The target is a LytTR family transcriptional regulator from Spirosoma profusum.

Target sequence: METIELRGTKSRRRVEIRFIEYCVSDGNYTYVYLKGEQPVLMAKTLLRFAEQLPNFIRIHKGTLVNPAHIIGHRSQKGNVLVCLSGDRALLVSRRRATGFRQQLFGQTN

Starting nanobody, numbered sequentially along the chain: DVQLVESGGGLVNPGGSLRLSCAASGRFYGNYIVGWFRQAPGKEREFVVAIKYLGGTKDAVSLEGRFTISRDNAKNTVYLQINSLRPEDTAVYYCASRLPGGDDDVDEADEYDDWGQGTLVTVSS

Co-folded model of the target and the binder:
Amino acid sequence: METIELRGTKSRRRVEIRFIEYCVSDGNYTYVYLKGEQPVLMAKTLLRFAEQLPNFIRIHKGTLVNPAHIIGHRSQKGNVLVCLSGDRALLVSRRRATGFRQQLFGQTN
Amino acid sequence: DVQLVESGGGLVNPGGSLRLSCAASGRFYGNYIVGWFRQAPGKEREFVVAIKYLGGTKDAVSLEGRFTISRDNAKNTVYLQINSLRPEDTAVYYCASRLPGGDDDVDEADEYDDWGQGTLVTVSS
Repeated sequence: METIELRGTKSRRRVEIRFIEYCVSDGNYTYVYLKGEQPVLMAKTLLRFAEQLPNFIRIHKGTLVNPAHIIGHRSQKGNVLVCLSGDRALLVSRRRATGFRQQLFGQTN
Repeated sequence: DVQLVESGGGLVNPGGSLRLSCAASGRFYGNYIVGWFRQAPGKEREFVVAIKYLGGTKDAVSLEGRFTISRDNAKNTVYLQINSLRPEDTAVYYCASRLPGGDDDVDEADEYDDWGQGTLVTVSS
């Protein structure tokens, strides 16, 4: 099983990549949302963290999603939303909507 | 679509407290970010505080921590506790919602998709 080190402000921990649901930028920090846990705040930019997660999809300037956790997608007011379990959704920016569909459908046809 | 309805506004004395409510209905996902903004007469709308899904809160530094936000997901309701009220807190208070993504800009009003109609708070002078 693949793991990755999350470096918080006071501690380091290794987590299995399959449990990472999505990541959200907050300035120079990244919130990492883990299945069944509180998010981890890392002192690393989203762009830098994304380099370690090549299979994740950047759907928004501030959002990186694990495609293994996507359960659907939908349109709302002309935007594409990615749906996750637990009644959650993430916005796909209009700039990235075409690439997102190609990445999903081109890989899973 | 999301519908937001604020309540709890009214007339209060200086030093008093109020709790405002923002009830959400419609297509309100559990990870929505909810922000509170206010607009005093003759002033521009300003950010007060926002609550994120499991990611904590962000408040306007100028308000000195007098404004506390909380969330009851079972009721799809967000609360704003306002303490130590001052005459300069007199304003119409609005709640707004958005999905996550670039959470350092939760203080930007134009990043919010849905807005309530507002509730008036008046602090007597």

All structures and binding outcomes here are computed predictions, with no measurements behind them.

The first candidate is K52Y, in CDR2, where the binder's lysine forms a salt bridge with target D26. This variant is predicted to engage the target far less strongly than the running best, here the starting design. No reliable pose emerges, so contacts cannot explain the result, though a bulky ring may fit poorly here. K52 stays.

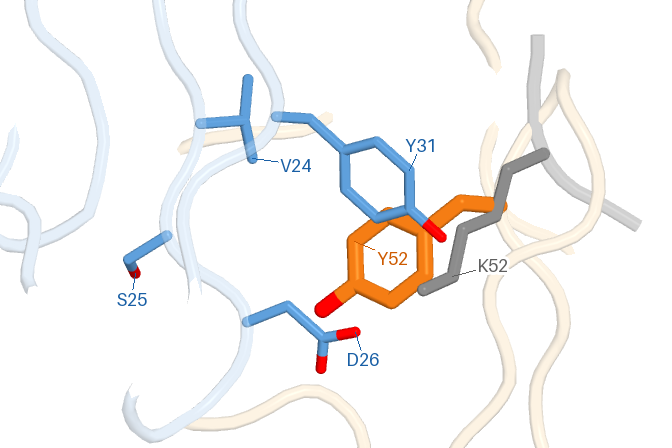
K52Y with the old side chain in gray, the new one in orange, and target V24, S25, D26 and Y31 in blue. Throughout, dashed lines are the polar contacts of just the one model drawn; the text counts only contacts that most of the models share.

G55W/D103V edits two loops. In CDR2, the G55 backbone hydrogen-bonds to target Y31; in CDR3, D103 rests against target V24 and shares a backbone hydrogen bond with target S25. Predicted binding holds about steady versus the running best. W55 trades its hydrogen bond for packing against target E37, Q38 and P39, while V103 adds target D26 and Y31 to the old contacts. The edits may be neutral or may offset each other, and neither is kept.

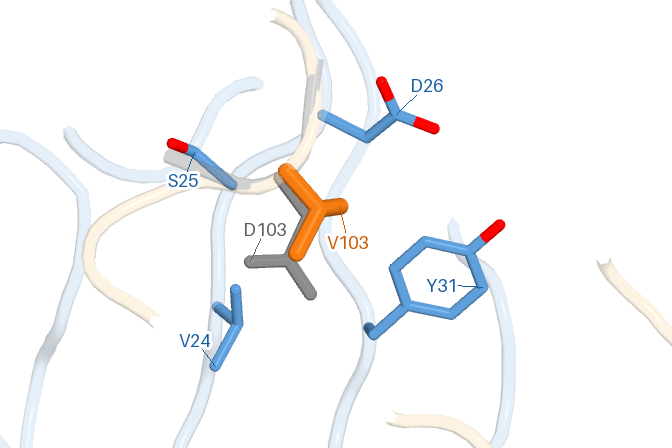
D103V beside target V24, S25, D26 and Y31.

D103L alone replaces the same aspartate, next to target V24 and S25. Modelled binding by this variant surpasses that of the running best. Leucine retains the V24 contact and the backbone bond, and also lies against target D26 and Y31. A nonpolar side chain probably covers this patch better, while removing a negative charge near the acidic D26. D103L is carried forward.

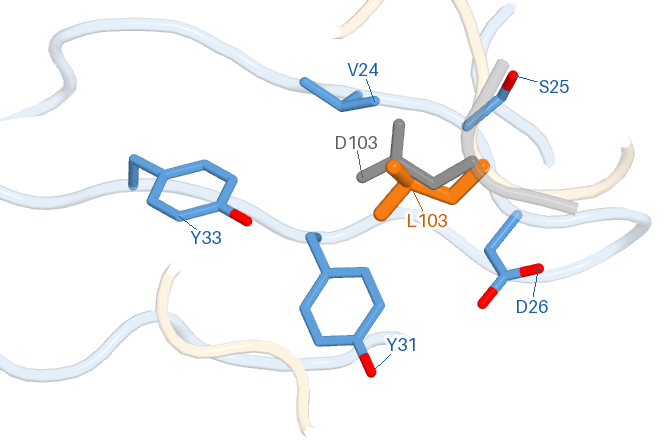
D103L with target V24, S25, D26, Y31 and Y33.

Y32S/D114S changes a CDR1 tyrosine that hydrogen-bonds to target Q76 and a CDR3 aspartate that pairs with target K77. The variant's computed engagement remains about steady. S32 has no lasting contact, but S114 hydrogen-bonds to K77, as does the backbone of binder D113, and binder Y29 reaches target L81. These additions may make up for the losses. The running best is unchanged.

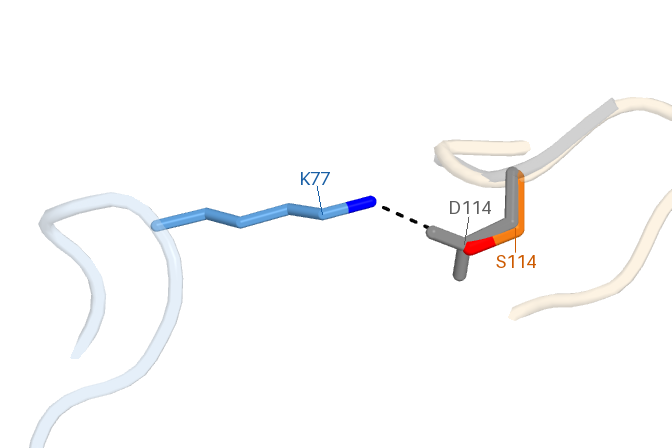
D114S next to target K77.

Y32R/G55E puts charges at two binder positions that hydrogen-bond to target Q76 and Y31, respectively. The variant is predicted to engage the target less strongly than the running best does. R32 only grazes Q76, and E55 hardly reaches target Q38. Binder D59 picks up a bond to Y31, but binder Y53 and D104 lose their packing against target R88 and D26. The new charges seem to find no useful partners, though their effects cannot be separated. Both are dropped.

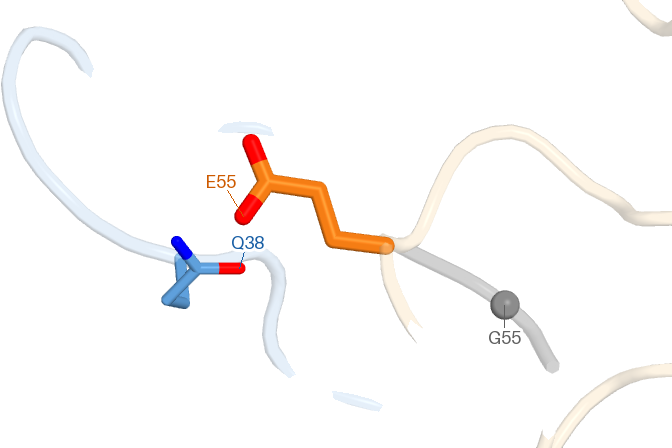
G55E near target Q38, with the old binder laid onto the new pose.

Next is Y53W/D114W. In CDR2, Y53 lies against target Y33 and R88 and bonds to Y33 through its backbone; binder D114 holds the salt bridge to target K77. Predicted binding deteriorates sharply versus the running best. W53 merely brushes target Y22 and Y33, and W114 leans on target Q76 and K77 with no charge pairing. A poor fit of the larger ring at 53 is plausible, but either edit could contribute. Neither is kept.

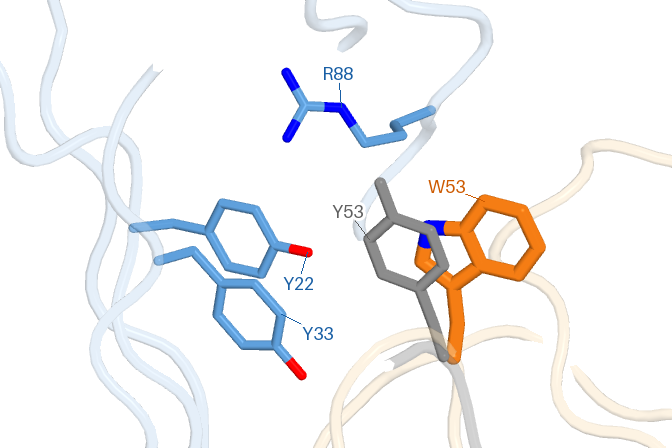
Y53W with target Y22, Y33 and R88.

G30K/G101H gives side chains to two glycines, whose backbones hydrogen-bond to target D87 from CDR1 and to target T63 from CDR3. Binding by this variant is expected to surpass that of the running best. Both bonds persist, K30 now rests against D87, and H101 settles against target H60 and L91. The gain probably comes from covering more surface with the backbone bonds intact, perhaps helped by a positive charge near D87. Neither edit can be credited alone, and both join D103L in the running best.

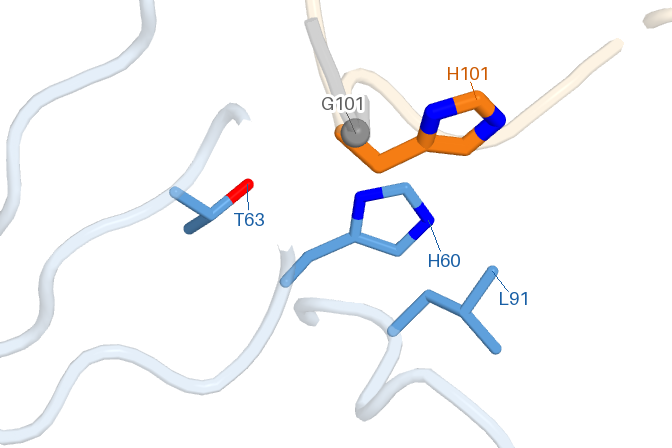
G101H with target H60, T63 and L91.

L103M exchanges the binder leucine that covers target V24, D26 and Y31 and bonds to the S25 backbone. In the model, engagement remains about steady. Methionine keeps all of this and extends to target Y33. Leucine apparently already supplies the useful nonpolar contact, and it stays.

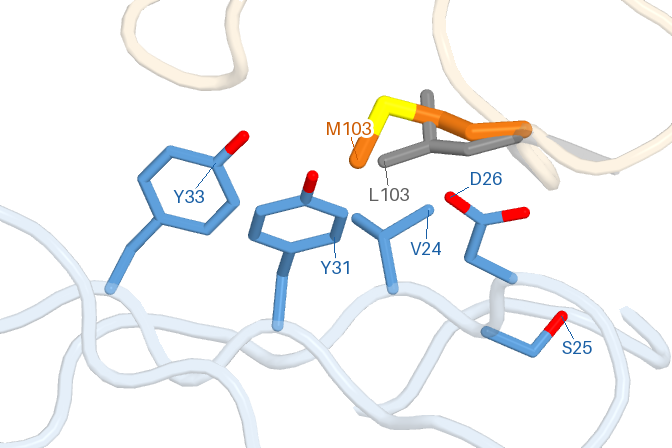
L103M against target V24, S25, D26, Y31 and Y33.

K52V returns to the binder lysine paired with target D26. The variant is predicted to engage the target about as strongly as the running best does. V52 only skims target Y33, but binder K58 takes over the salt bridge to D26. Among other shifts, the backbone bond of binder H101 moves from target T63 to H60. The substitute lysine may explain the tolerance, and the contrast with tyrosine suggests that size matters at 52. The edit is not adopted.

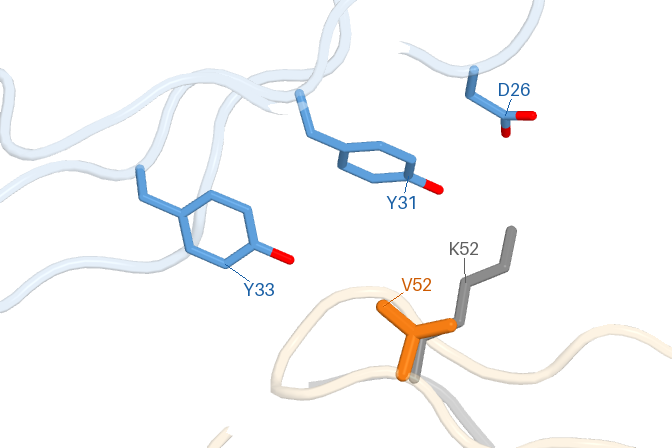
K52V near target D26, Y31 and Y33.

Y29L replaces a CDR1 tyrosine that hydrogen-bonds to target R74 and lies across target D87, R88 and A89. Computed binding deteriorates greatly versus the running best. The variant cannot be placed on the target with confidence. Leucine lacks both the hydroxyl and the flat ring, which together probably anchor this loop. Y29 stays.

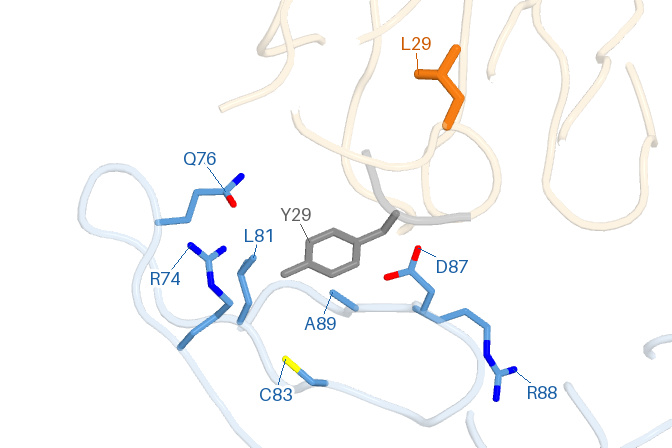
The Y29L variant laid onto the earlier design's pose, with target R74, Q76, L81, C83, D87, R88 and A89.

K30L/D104E alters the binder lysine resting on target D87 and a CDR3 aspartate touching target D26 and G27. Predicted binding by this variant resembles that of the running best. L30 keeps the backbone bond to D87 but loses the packing. E104 adds contact with target S25 and hydrogen-bonds to it and to the G27 backbone. A loss at one site may balance a gain at the other, or neither may matter much. The running best stands.

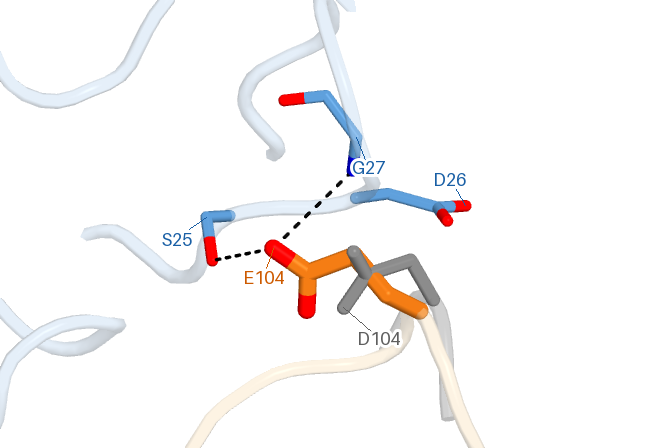
D104E beside target S25, D26 and G27.

N31V edits the CDR1 asparagine that sits against target R88 and hydrogen-bonds to the backbone of target A89. The variant's modelled engagement fades drastically. Valine touches both residues, but its side chain cannot form the bond, and binder K30 and D1 come away from target D87 and Q76. The amide likely holds CDR1 in register with this strand in a way that packing cannot. N31 is retained.

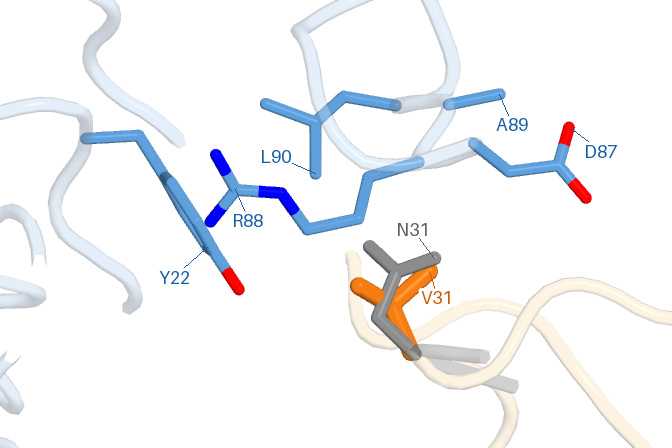
N31V with target Y22, D87, R88, A89 and L90.

Y53K/L99P changes the binder tyrosine on target Y33 and R88, along with a CDR3 leucine on target L81 and A89. The variant is predicted to engage the target less strongly than the running best does. K53 retains only packing with Y33, and P99 shifts to target L91. Hydrogen bonds to target Q76 and Y31 disappear, while one to target Y22 appears. Losing the aromatic ring, constraining CDR3 with proline, or both could be responsible. Neither edit is kept.

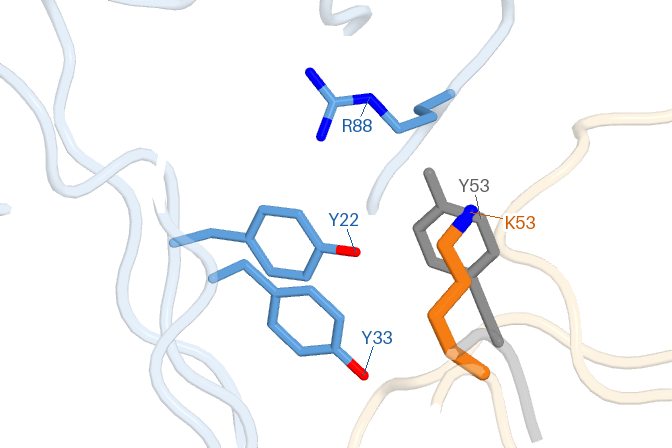
Y53K with target Y22, Y33 and R88.

D114E lengthens the binder's acidic partner for target K77. Predicted binding holds about steady versus the running best. Glutamate makes the same salt bridge, presumably because the flexible lysine accommodates either length. D114 stays.

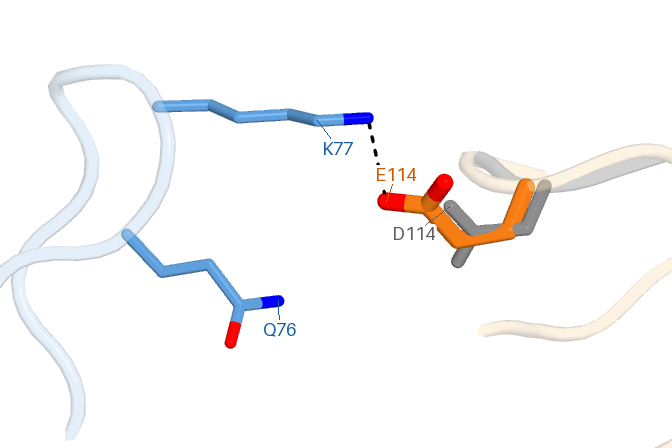
D114E near target Q76 and K77.

L54I/L99M swaps two binder leucines, one in CDR2 against target P39 and one in CDR3 against target L81 and A89. Computed binding by this variant trails that of the running best. I54 still meets P39, and its backbone takes over the bond to target Y33 from binder Y53. M99 keeps L81 but exchanges A89 for target L91, while binder D1 and R27 lose packing with target Q76 and R74. Shape seems to matter beyond hydrophobicity at one or both sites. Both leucines remain.

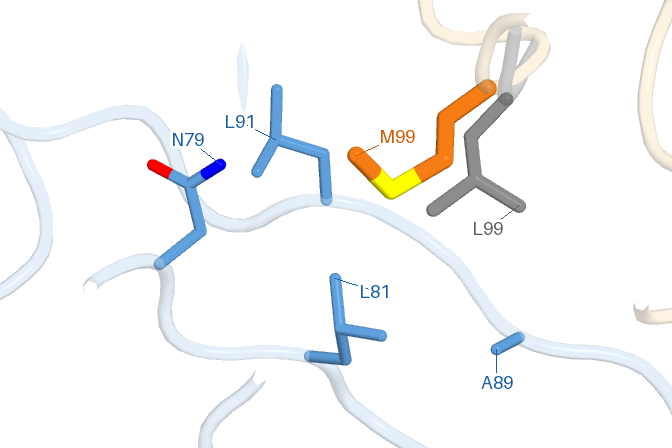
L99M with target N79, L81, A89 and L91.

G55T/L103H edits the binder glycine bonded to target Y31 and the leucine covering target V24, D26 and Y31. The variant's engagement is expected to fade relative to the running best. T55 touches Y31 without the backbone bond, H103 keeps the same partners as leucine, and binder D104 gains a bond to the target G27 backbone. The lost bond at 55 or the more polar ring at 103 may account for the decline. Neither is carried forward.

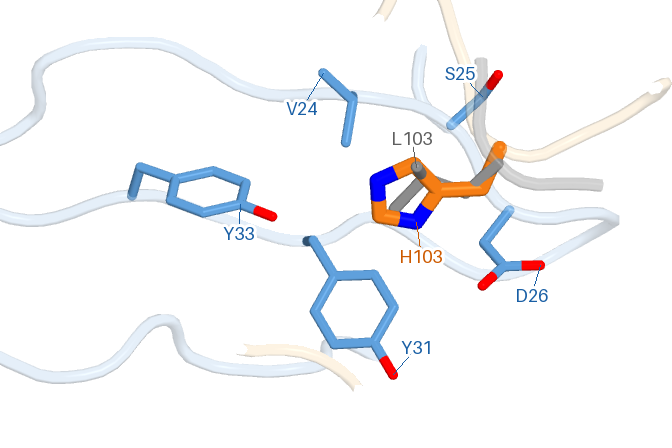
L103H against target V24, S25, D26, Y31 and Y33.

The best design overall is G30K/G101H/D103L. It is predicted to bind better than the starting nanobody, and its interface is modelled with confidence.

Final sequence: DVQLVESGGGLVNPGGSLRLSCAASGRFYKNYIVGWFRQAPGKEREFVVAIKYLGGTKDAVSLEGRFTISRDNAKNTVYLQINSLRPEDTAVYYCASRLPHGLDDVDEADEYDDWGQGTLVTVSS

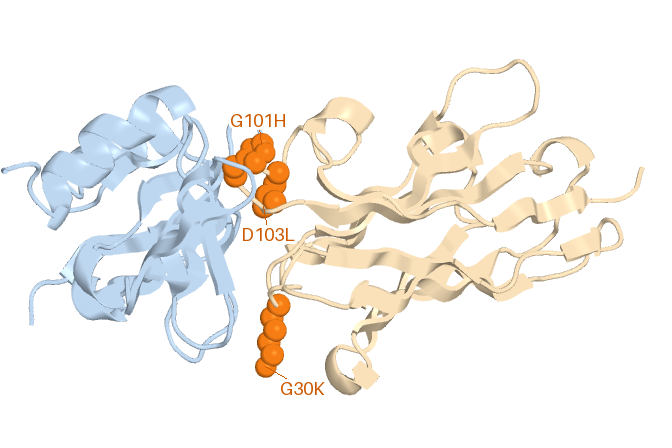
The whole final complex, with the target in pale blue, the binder in pale orange and the side chains that differ from the start as orange spheres.

Against this target, the predictions favor a CDR1 that keeps Y29 and N31, whose side chains combine packing along target D87 to A89 with hydrogen bonds to target R74 and the A89 backbone. In CDR3, they favor leucine or methionine at 103, over target V24, D26 and Y31. Binder K30 and H101 help as a pair, adding contact with target D87, H60 and L91. Binder Y53, L54 and L99 are best left in place, although the evidence comes only from paired edits. There is more freedom at binder 114, where either acid pairs with target K77, and at 52, where valine is tolerated with binder K58 reaching target D26.

The predictions argue most clearly against the aliphatic edits Y29L and N31V and against tyrosine at 52. More tentatively, they disfavor tryptophan or lysine at 53, and new charges at 32 and 55 together.